# Designing a minibinder against a DUF6438 protein

A tyrosine sits between a cysteine and a glycine in a loop of the target, a DUF6438 domain-containing protein from Halanaerobium saccharolyticum. Its ring offers a packing surface, and its hydroxyl can form hydrogen bonds.

Target sequence: MFKKISLERTACYGHCPIYKLDIFADGKVNYFGELFVRIEGFKSWQLSAESIEKLNEVIYKYDYFNIKEQMVTMMSSDSPSCITEIKMDDGRERKIKNDYGCNQWPLKLKAFENRIDKIVNSEQYVNEDE

Starting minibinder, 89 residues: QFKGAKLKKYKWGKNTLYIEIEQNGKISTLDVSLSKDRSKASAKLNGVEITNAKSLRHFRIQMKMPPPNATKEQLREGAKAILKILKKQ

In silico complex, binder last:
Amino acid sequence: MFKKISLERTACYGHCPIYKLDIFADGKVNYFGELFVRIEGFKSWQLSAESIEKLNEVIYKYDYFNIKEQMVTMMSSDSPSCITEIKMDDGRERKIKNDYGCNQWPLKLKAFENRIDKIVNSEQYVNEDE
Amino acid sequence: QFKGAKLKKYKWGKNTLYIEIEQNGKISTLDVSLSKDRSKASAKLNGVEITNAKSLRHFRIQMKMPPPNATKEQLREGAKAILKILKKQ
């Protein structure tokens, strides 16, 4: 069972959304929108028990604590990073900076990061209309 | 204010960006500069200082991002991101 999940998306060269989520075991979500998001500033909401359960399921399904680095063969300085930090009630803690400009991490990590956004519905504040 | 504005010209310097903006036949200019230590940004719209702290923070964030070997298209996209910050005021 997670105690806390943090997800942060950073600047790119261009207009990438910059925001942070803090998700707690009781289902409270704290959002801060910095730039290139629909809603800037702080928002908070409460997850359903089902969504909390799904978050625990995807931590297990994607094996977040055992994801291994790959040999880096590509690197670019114009891409954003997604930074995750997960603290479990059993004392496990992990922080991963996934630089989208290189192939240090397998694609399943990116898929996991996107699942967090979808489960908590951060898109309600992040996604700009066309 | 600048809804629908188009990027007409841009010029990147070491810690500076100059933009010409076209809207309804009118030209506006935006000059953005970073301090030497890159800790602060300043900006002028049509020669008048922008004092909004949030806008200056956002300009600083985006002014730090240019890659050292940026292509012309990357430089154009970077300038468009700066213009987007102005449009959000």
């Amino acid at each position: 069972m997670f105690k806390k999940i943090s997800l942060e998306r950073t600047a790119c060269y261009g207009h990438c959304p910059i925001y942070k989520l803090d998700i707690f075991a009781d289902g409270k979500v704290n959002y801060f929108g910095e730039l290139f998001v629909r809603i800037e500033g702080f928002k908070s909401w409460q997850l359903s028990a089902e969504s909390i359960e799904k978050l625990n399921e995807v931590i297990y399904k994607y094996d977040y604590f055992n994801i291994k680095e790959q040999m880096v063969t590509m690197m670019s300085s114009d891409s954003p990073s997604c930074i995750t930090e997960i603290k479990m009630d059993d004392g496990r803690e992990r922080k991963i900076k996934n630089d989208y400009g290189c192939n240090q991490w397998p694609l399943k990590l990116k898929a996991f990061e996107n699942r967090i956004d979808k489960i908590v519905n951060s898109e309600q504040y992040v996604n700009e209309d066309e | 204010q600048f809804k629908g504005a188009k990027l007409k010209k841009y010029k990147w310097g070491k810690n500076t960006l100059y933009i010409e903006i076209e809207q309804n036949g009118k030209i506006s200019t935006l000059d953005v500069s970073l301090s030497k230590d890159r800790s602060k940004a300043s900006a002028k719209l049509n020669g008048v200082e922008i004092t909004n702290a949030k806008s200056l923070r956002h300009f600083r964030i985006q002014m730090k991002m240019p890659p050292p070997n940026a292509t012309k298209e990357q430089l154009r996209e970077g300038a468009k991101a700066i213009l987007k910050i102005l449009k959000k005021q």

All structures and outcomes here come from computation rather than experiment. Each variant carries mutations in the binder and is compared with its parent, the best design so far.

## 1. p.His58Ile

This mutation gives a large predicted loss. In the binder's first helix, His58 hydrogen-bonds to target Glu34 and rests against it and Leu35. With isoleucine, no reliable binding mode emerges, perhaps because a hydrocarbon cannot replace the polar ring.

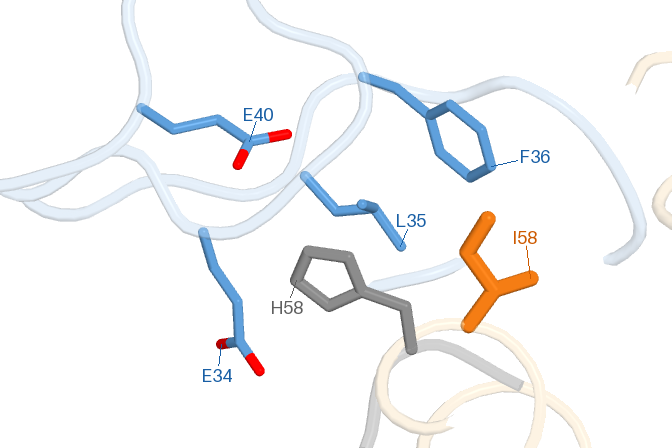
p.His58Ile beside target Glu34, Leu35, Phe36 and Glu40, with the old side chain gray, the new orange and target residues blue. Each close-up shows one of several predicted models, with close polar atoms joined by dashes; the discussion ignores those that don't recur across predictions.

## 2. p.Arg57Tyr + p.Pro66Val + p.Gln74His

The result is a predicted loss. Val66 still meets target Tyr13, but Tyr57 gives up the salt bridge to target Glu34, and His74 drops the hydrogen bond to target Asp78. Either missing polar link could contribute.

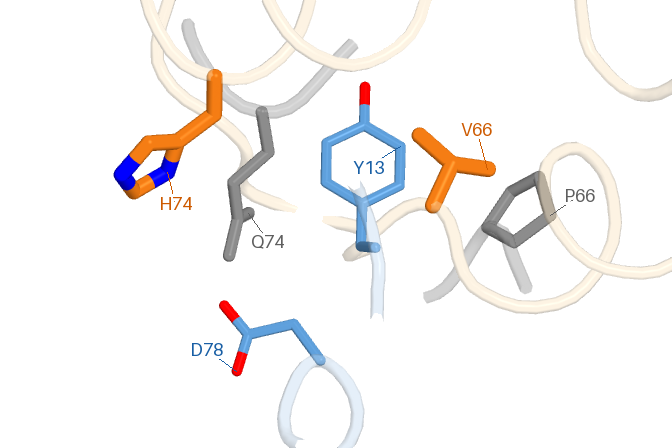
p.Gln74His and p.Pro66Val with target Tyr13 and Asp78.

## 3. p.Met65Gly

Predicted binding is about unchanged, and the parent stays. Met65, ending the first helix, lies against target Ala11, Cys12 and Tyr13, whereas glycine only grazes Tyr13. A new hydrogen bond from binder Trp12 to that tyrosine may compensate.

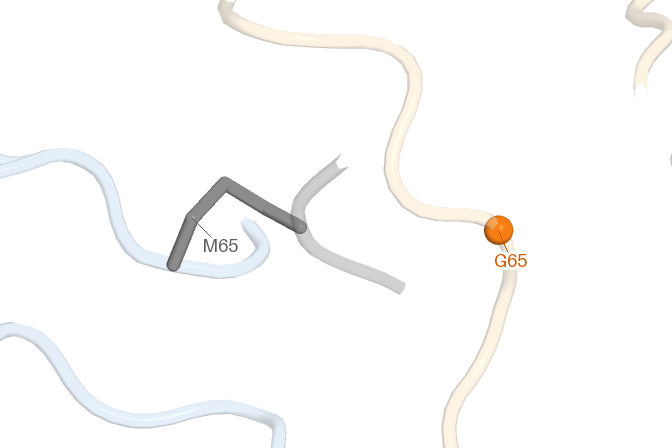
p.Met65Gly, with the old binder laid onto the new pose.

## 4. p.Met65Lys + p.Pro66Arg + p.Lys88Tyr

A predicted gain makes this variant the parent. Lys65 keeps methionine's packing and hydrogen-bonds to the backbone of target Ser77, while Arg66 stays against target Tyr13. In the second helix, Tyr88 trades salt bridges with target Glu40 and Glu128 for packing against Leu35 and Glu40 and a hydrogen bond to Glu40. This variant alone cannot apportion the credit.

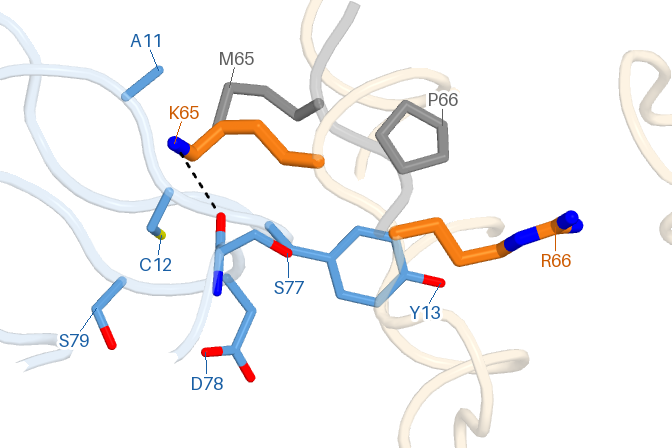
p.Met65Lys and p.Pro66Arg near target Tyr13 and Ser77.

## 5. p.Lys54Glu + p.Gln74Glu + p.Gly78Ile

Together these bring a large predicted loss, with no convincing complex. In the parent, Lys54 pairs with target Glu40 and Gln74 bonds to target Asp78, so glutamates may be repelled. Isoleucine could also crowd the spot where the backbone of binder Gly78 bonds to target Tyr13.

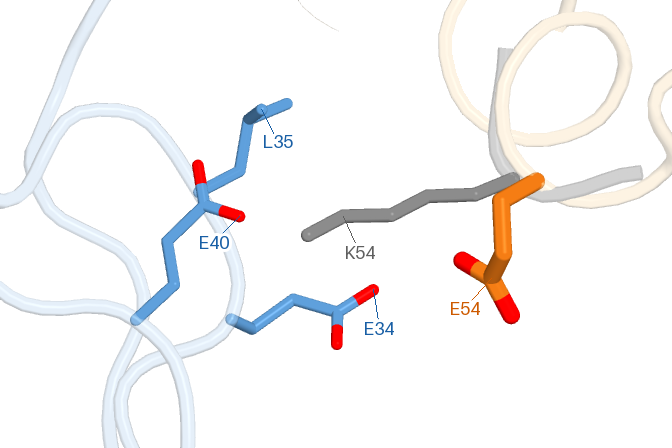
p.Lys54Glu laid onto the parent's pose, near target Glu34, Leu35 and Glu40.

## 6. p.Lys65Ser + p.Arg66His + p.Ile85Met

The predicted loss is large. Lys65 and Arg66 cover target Tyr13 in the parent, and Ile85 meets target Phe36. The replacements may fit both patches poorly, but without a dependable pose the cause stays open.

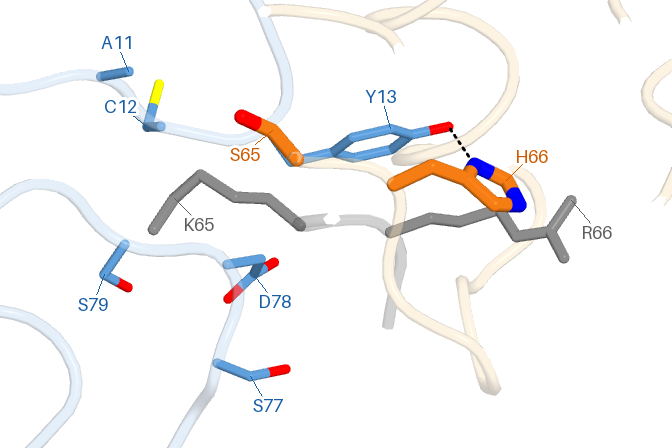
p.Lys65Ser and p.Arg66His near target Tyr13 and Ser77.

## 7. p.Lys54Thr + p.Pro67Ile + p.Ile85Tyr

A large predicted loss follows, and the binder cannot be placed reliably. Threonine lacks the charge that pairs Lys54 with target Glu40. Replacing Pro67 may loosen the binder's loop against target Tyr13 and Asp78, and Tyr85 may be too bulky beside target Phe36.

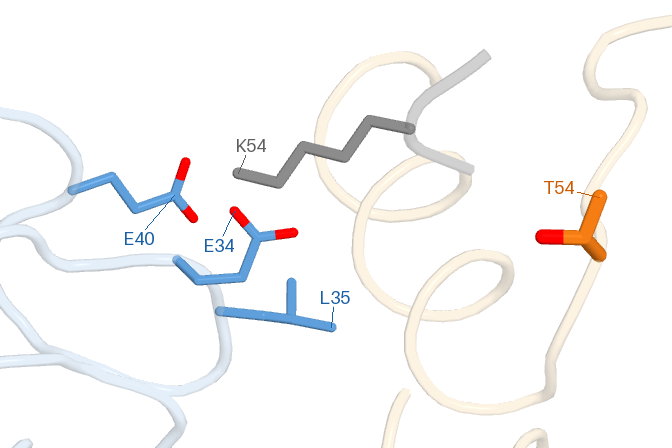
p.Lys54Thr laid onto the parent's pose, beside target Glu34 and Glu40.

## 8. p.Lys65Arg + p.Pro67Val + p.Ala81Leu

This combination shows a large predicted loss and no trustworthy pose. The parent's small Ala81 sits against target Gly14, where leucine may not fit. The other mutations replace residues touching target Tyr13 and could also be responsible.

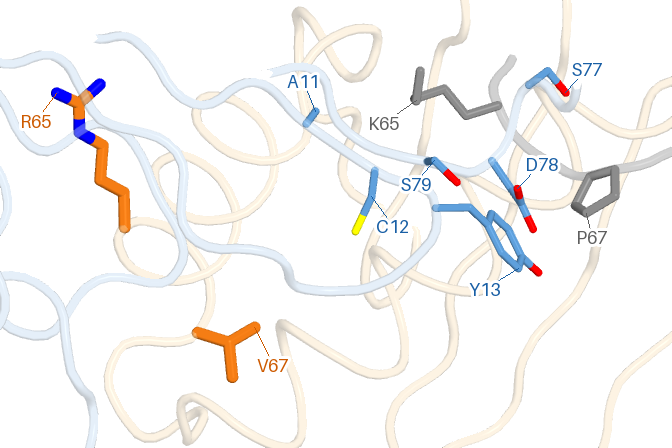
p.Lys65Arg and p.Pro67Val laid onto the parent's pose, near target Tyr13 and Asp78.

## 9. p.Trp12Ala + p.Lys65Glu + p.Ala81Met

The outcome is a large predicted loss, leaving the new contacts uncertain. Glu65 would bring negative charge near target Asp78, and Met81 would add bulk against target Gly14. Binder Trp12 only brushes target Tyr13, though it might support the binder's fold.

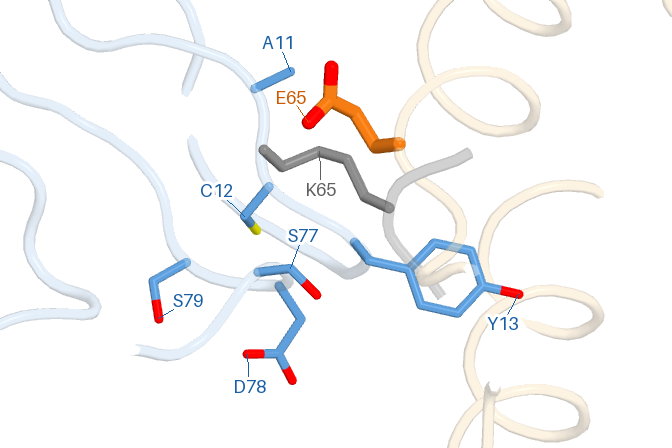
p.Lys65Glu with target Tyr13, Ser77 and Asp78.

## 10. p.Gln62His

This single mutation causes a large predicted loss. From the first helix, Gln62 hydrogen-bonds to the backbone of target Cys12 and Gly14. Histidine keeps the Gly14 bond and touches target Phe36, but loses the Cys12 bond and the packing against Gly14. A flexible amide probably matches this loop better than a ring.

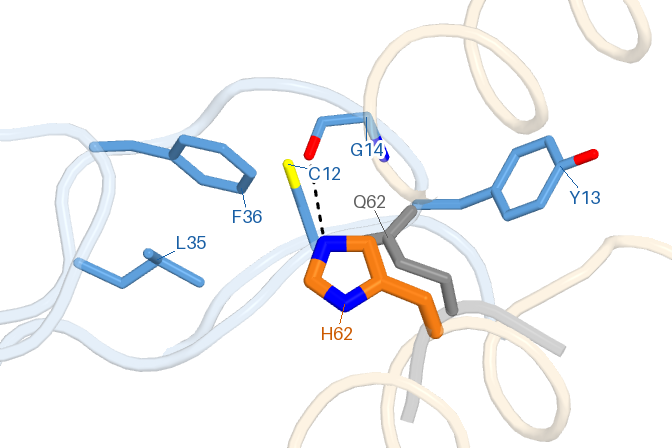
p.Gln62His among target Cys12, Gly14 and Phe36.

## 11. p.Lys65Ile + p.Pro67Phe + p.Lys84Asn

These mutations produce a large predicted loss. The parent's Lys65 and Pro67 both touch target Tyr13, and Lys84 lies against target Phe36. No credible complex emerges, so contacts cannot tell us which replacement matters.

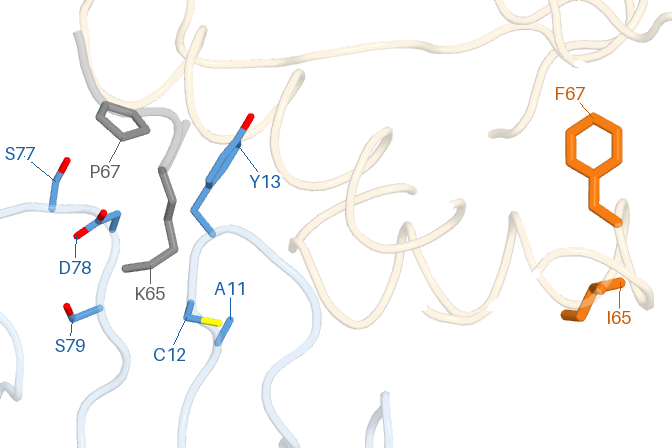
p.Lys65Ile and p.Pro67Phe laid onto the parent's pose, by target Tyr13 and Asp78.

## 12. p.Arg57Gln + p.Gln74Trp + p.Tyr88Ile

The variant suffers a large predicted loss and has no settled pose. In the parent, these side chains make polar links to target Glu34, Asp78 and Glu40, respectively. Disturbing them together plausibly leaves those acids poorly partnered.

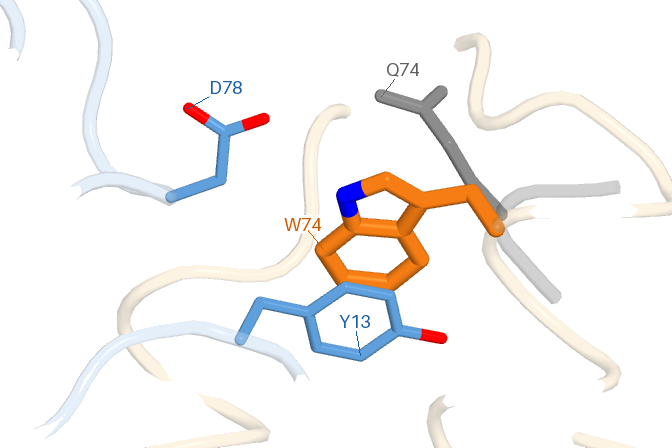
p.Gln74Trp laid onto the parent's pose, with target Tyr13 and Asp78.

## 13. p.Arg57Asn + p.Lys65Leu + p.Gln74Tyr

Here the predicted loss is large. Leu65 retains its packing but cannot bond to target Ser77, while Tyr74 still bonds to target Asp78. Asn57 loses the salt bridge to target Glu34. Removing positive charge near an acidic surface is a plausible cause, though no mutation is isolated.

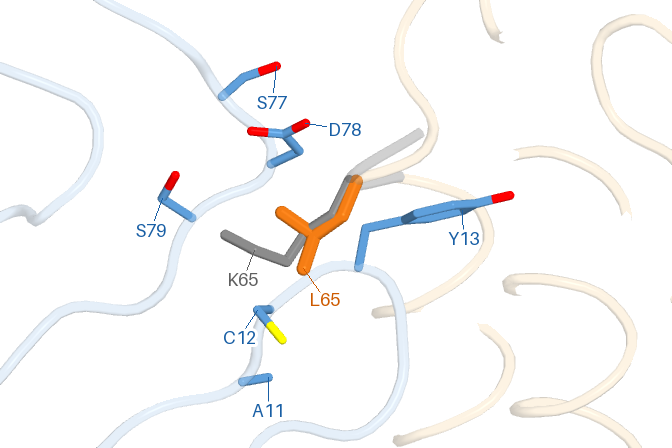
p.Lys65Leu beside target Ala11, Cys12, Tyr13 and Ser77.

## 14. p.Ile85Val

Shortening this side chain gives a predicted loss. Ile85 rests against target Phe36, whereas valine only skims target Leu35. The hydrophobic patch seems to need isoleucine's reach, and a new hydrogen bond from binder Glu77 to target His15 does not make up the difference.

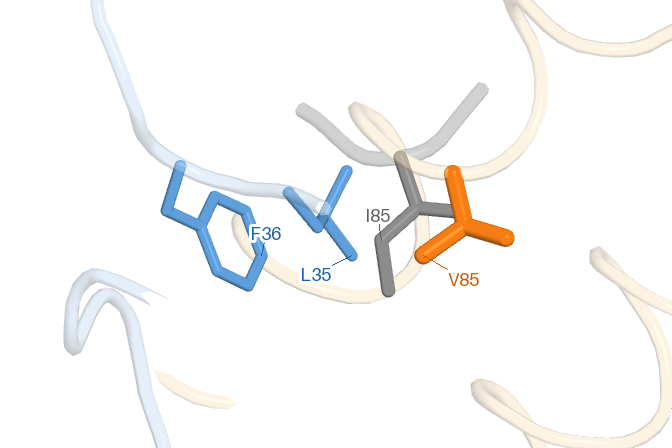
p.Ile85Val with target Leu35 and Phe36.

## 15. p.Lys65Met

The prediction stays about level, so the parent keeps Lys65. Methionine covers target Ala11, Cys12 and Tyr13 as lysine does, exchanging the bond to target Ser77 for contact with Asp78. This reversion suggests that the gain in variant 4 owes more to Arg66, Tyr88 or both.

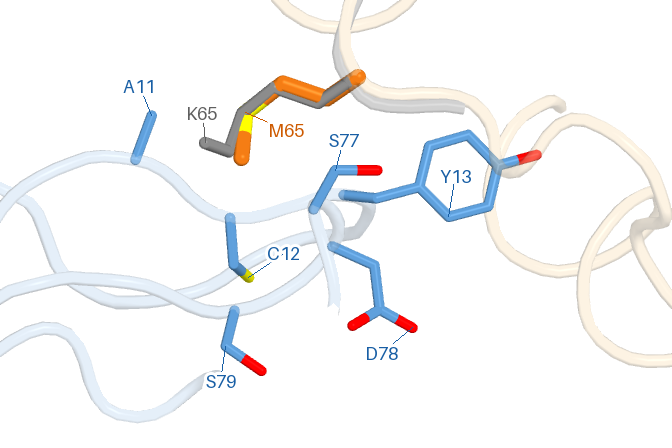
p.Lys65Met near target Tyr13, Ser77 and Asp78.

## 16. p.Gln74Arg

This mutation yields a predicted gain and is carried forward. In the second helix, Arg74 keeps its backbone hydrogen bond to target Tyr13 and now also packs against that residue. Glutamine's hydrogen bond to target Asp78 becomes a salt bridge. A long, positive side chain apparently serves both neighbours.

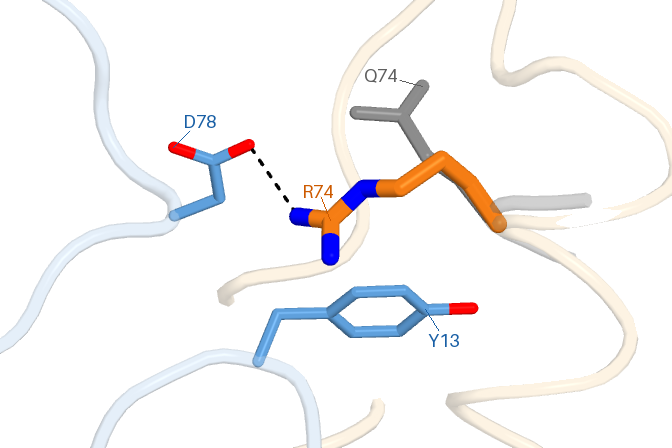
p.Gln74Arg with target Tyr13 and Asp78.

## 17. p.His58Leu + p.Pro67Lys + p.Ala81Pro

A large predicted loss results, with no reliable placement. Leucine cannot reproduce the hydrogen bond from His58 to target Glu34, echoing variant 1. Lys67 may loosen the binder's loop at target Tyr13, and Pro81 may distort the helix facing target Gly14.

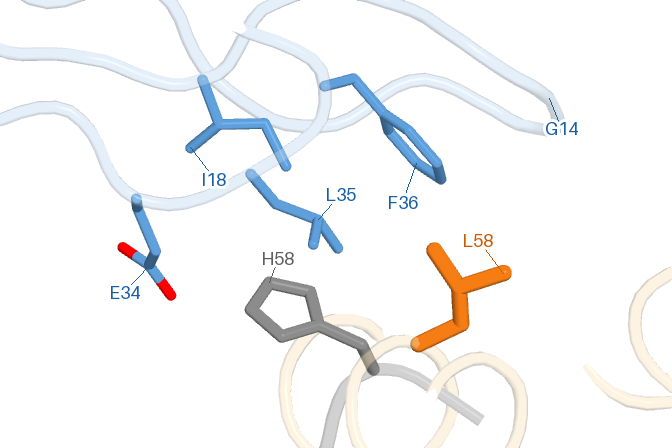
p.His58Leu near target Glu34, Leu35 and Phe36.

## 18. p.Lys84Tyr

The mutation brings a predicted gain and is kept. Lys84 touches target His15 and Phe36, hydrogen-bonds to His15 and forms a salt bridge with Glu128. Tyrosine gives up the His15 bond, extends the packing to target Leu35 and hydrogen-bonds to Glu128. Its ring probably covers the hydrophobic patch better while its hydroxyl still partners the acid.

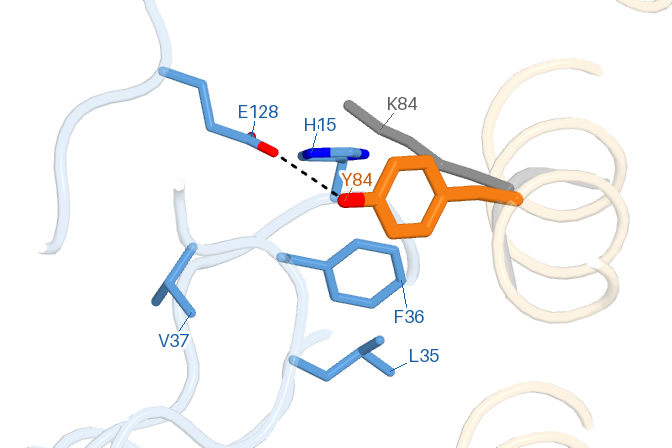
p.Lys84Tyr among target His15, Leu35, Phe36 and Glu128.

## The final design and what the target wants

The best design is variant 18, carrying p.Met65Lys + p.Pro66Arg + p.Gln74Arg + p.Lys84Tyr + p.Lys88Tyr, a large predicted gain over the start.

Final sequence: QFKGAKLKKYKWGKNTLYIEIEQNGKISTLDVSLSKDRSKASAKLNGVEITNAKSLRHFRIQMKKRPPNATKERLREGAKAILYILKYQ

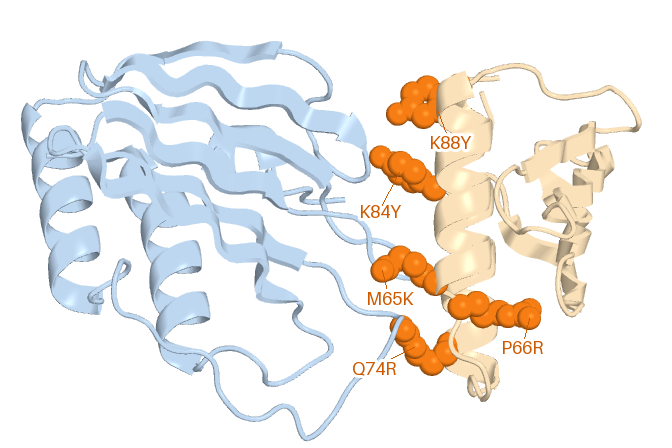
The final complex, with the target pale blue, the binder pale orange and side chains that differ from the start as orange spheres.

Around target Tyr13, the predictions favor a close approach by the binder's backbone at positions 74, 75 and 78, an arginine at 74 to pair with target Asp78, and a glutamine at 62 to bond to the target loop's backbone. Binder position 65 is more forgiving, with lysine and methionine performing alike.

Over target Leu35 and Phe36, they favor hydrophobic cover from Ile85 and Tyr84, and possibly Tyr88, with the tyrosine hydroxyls reaching nearby acids. Facing target Glu34 and Glu40, the favored designs keep positive or hydrogen-bonding side chains: Lys54, Arg57 and His58.

The predictions argue against an aliphatic residue at binder position 58, histidine at 62 and valine at 85. Acids facing the target's acids, bulk at binder positions 78 or 81, and replacement of Arg57 or Pro67 also look unfavorable, although that evidence comes only from combined mutations.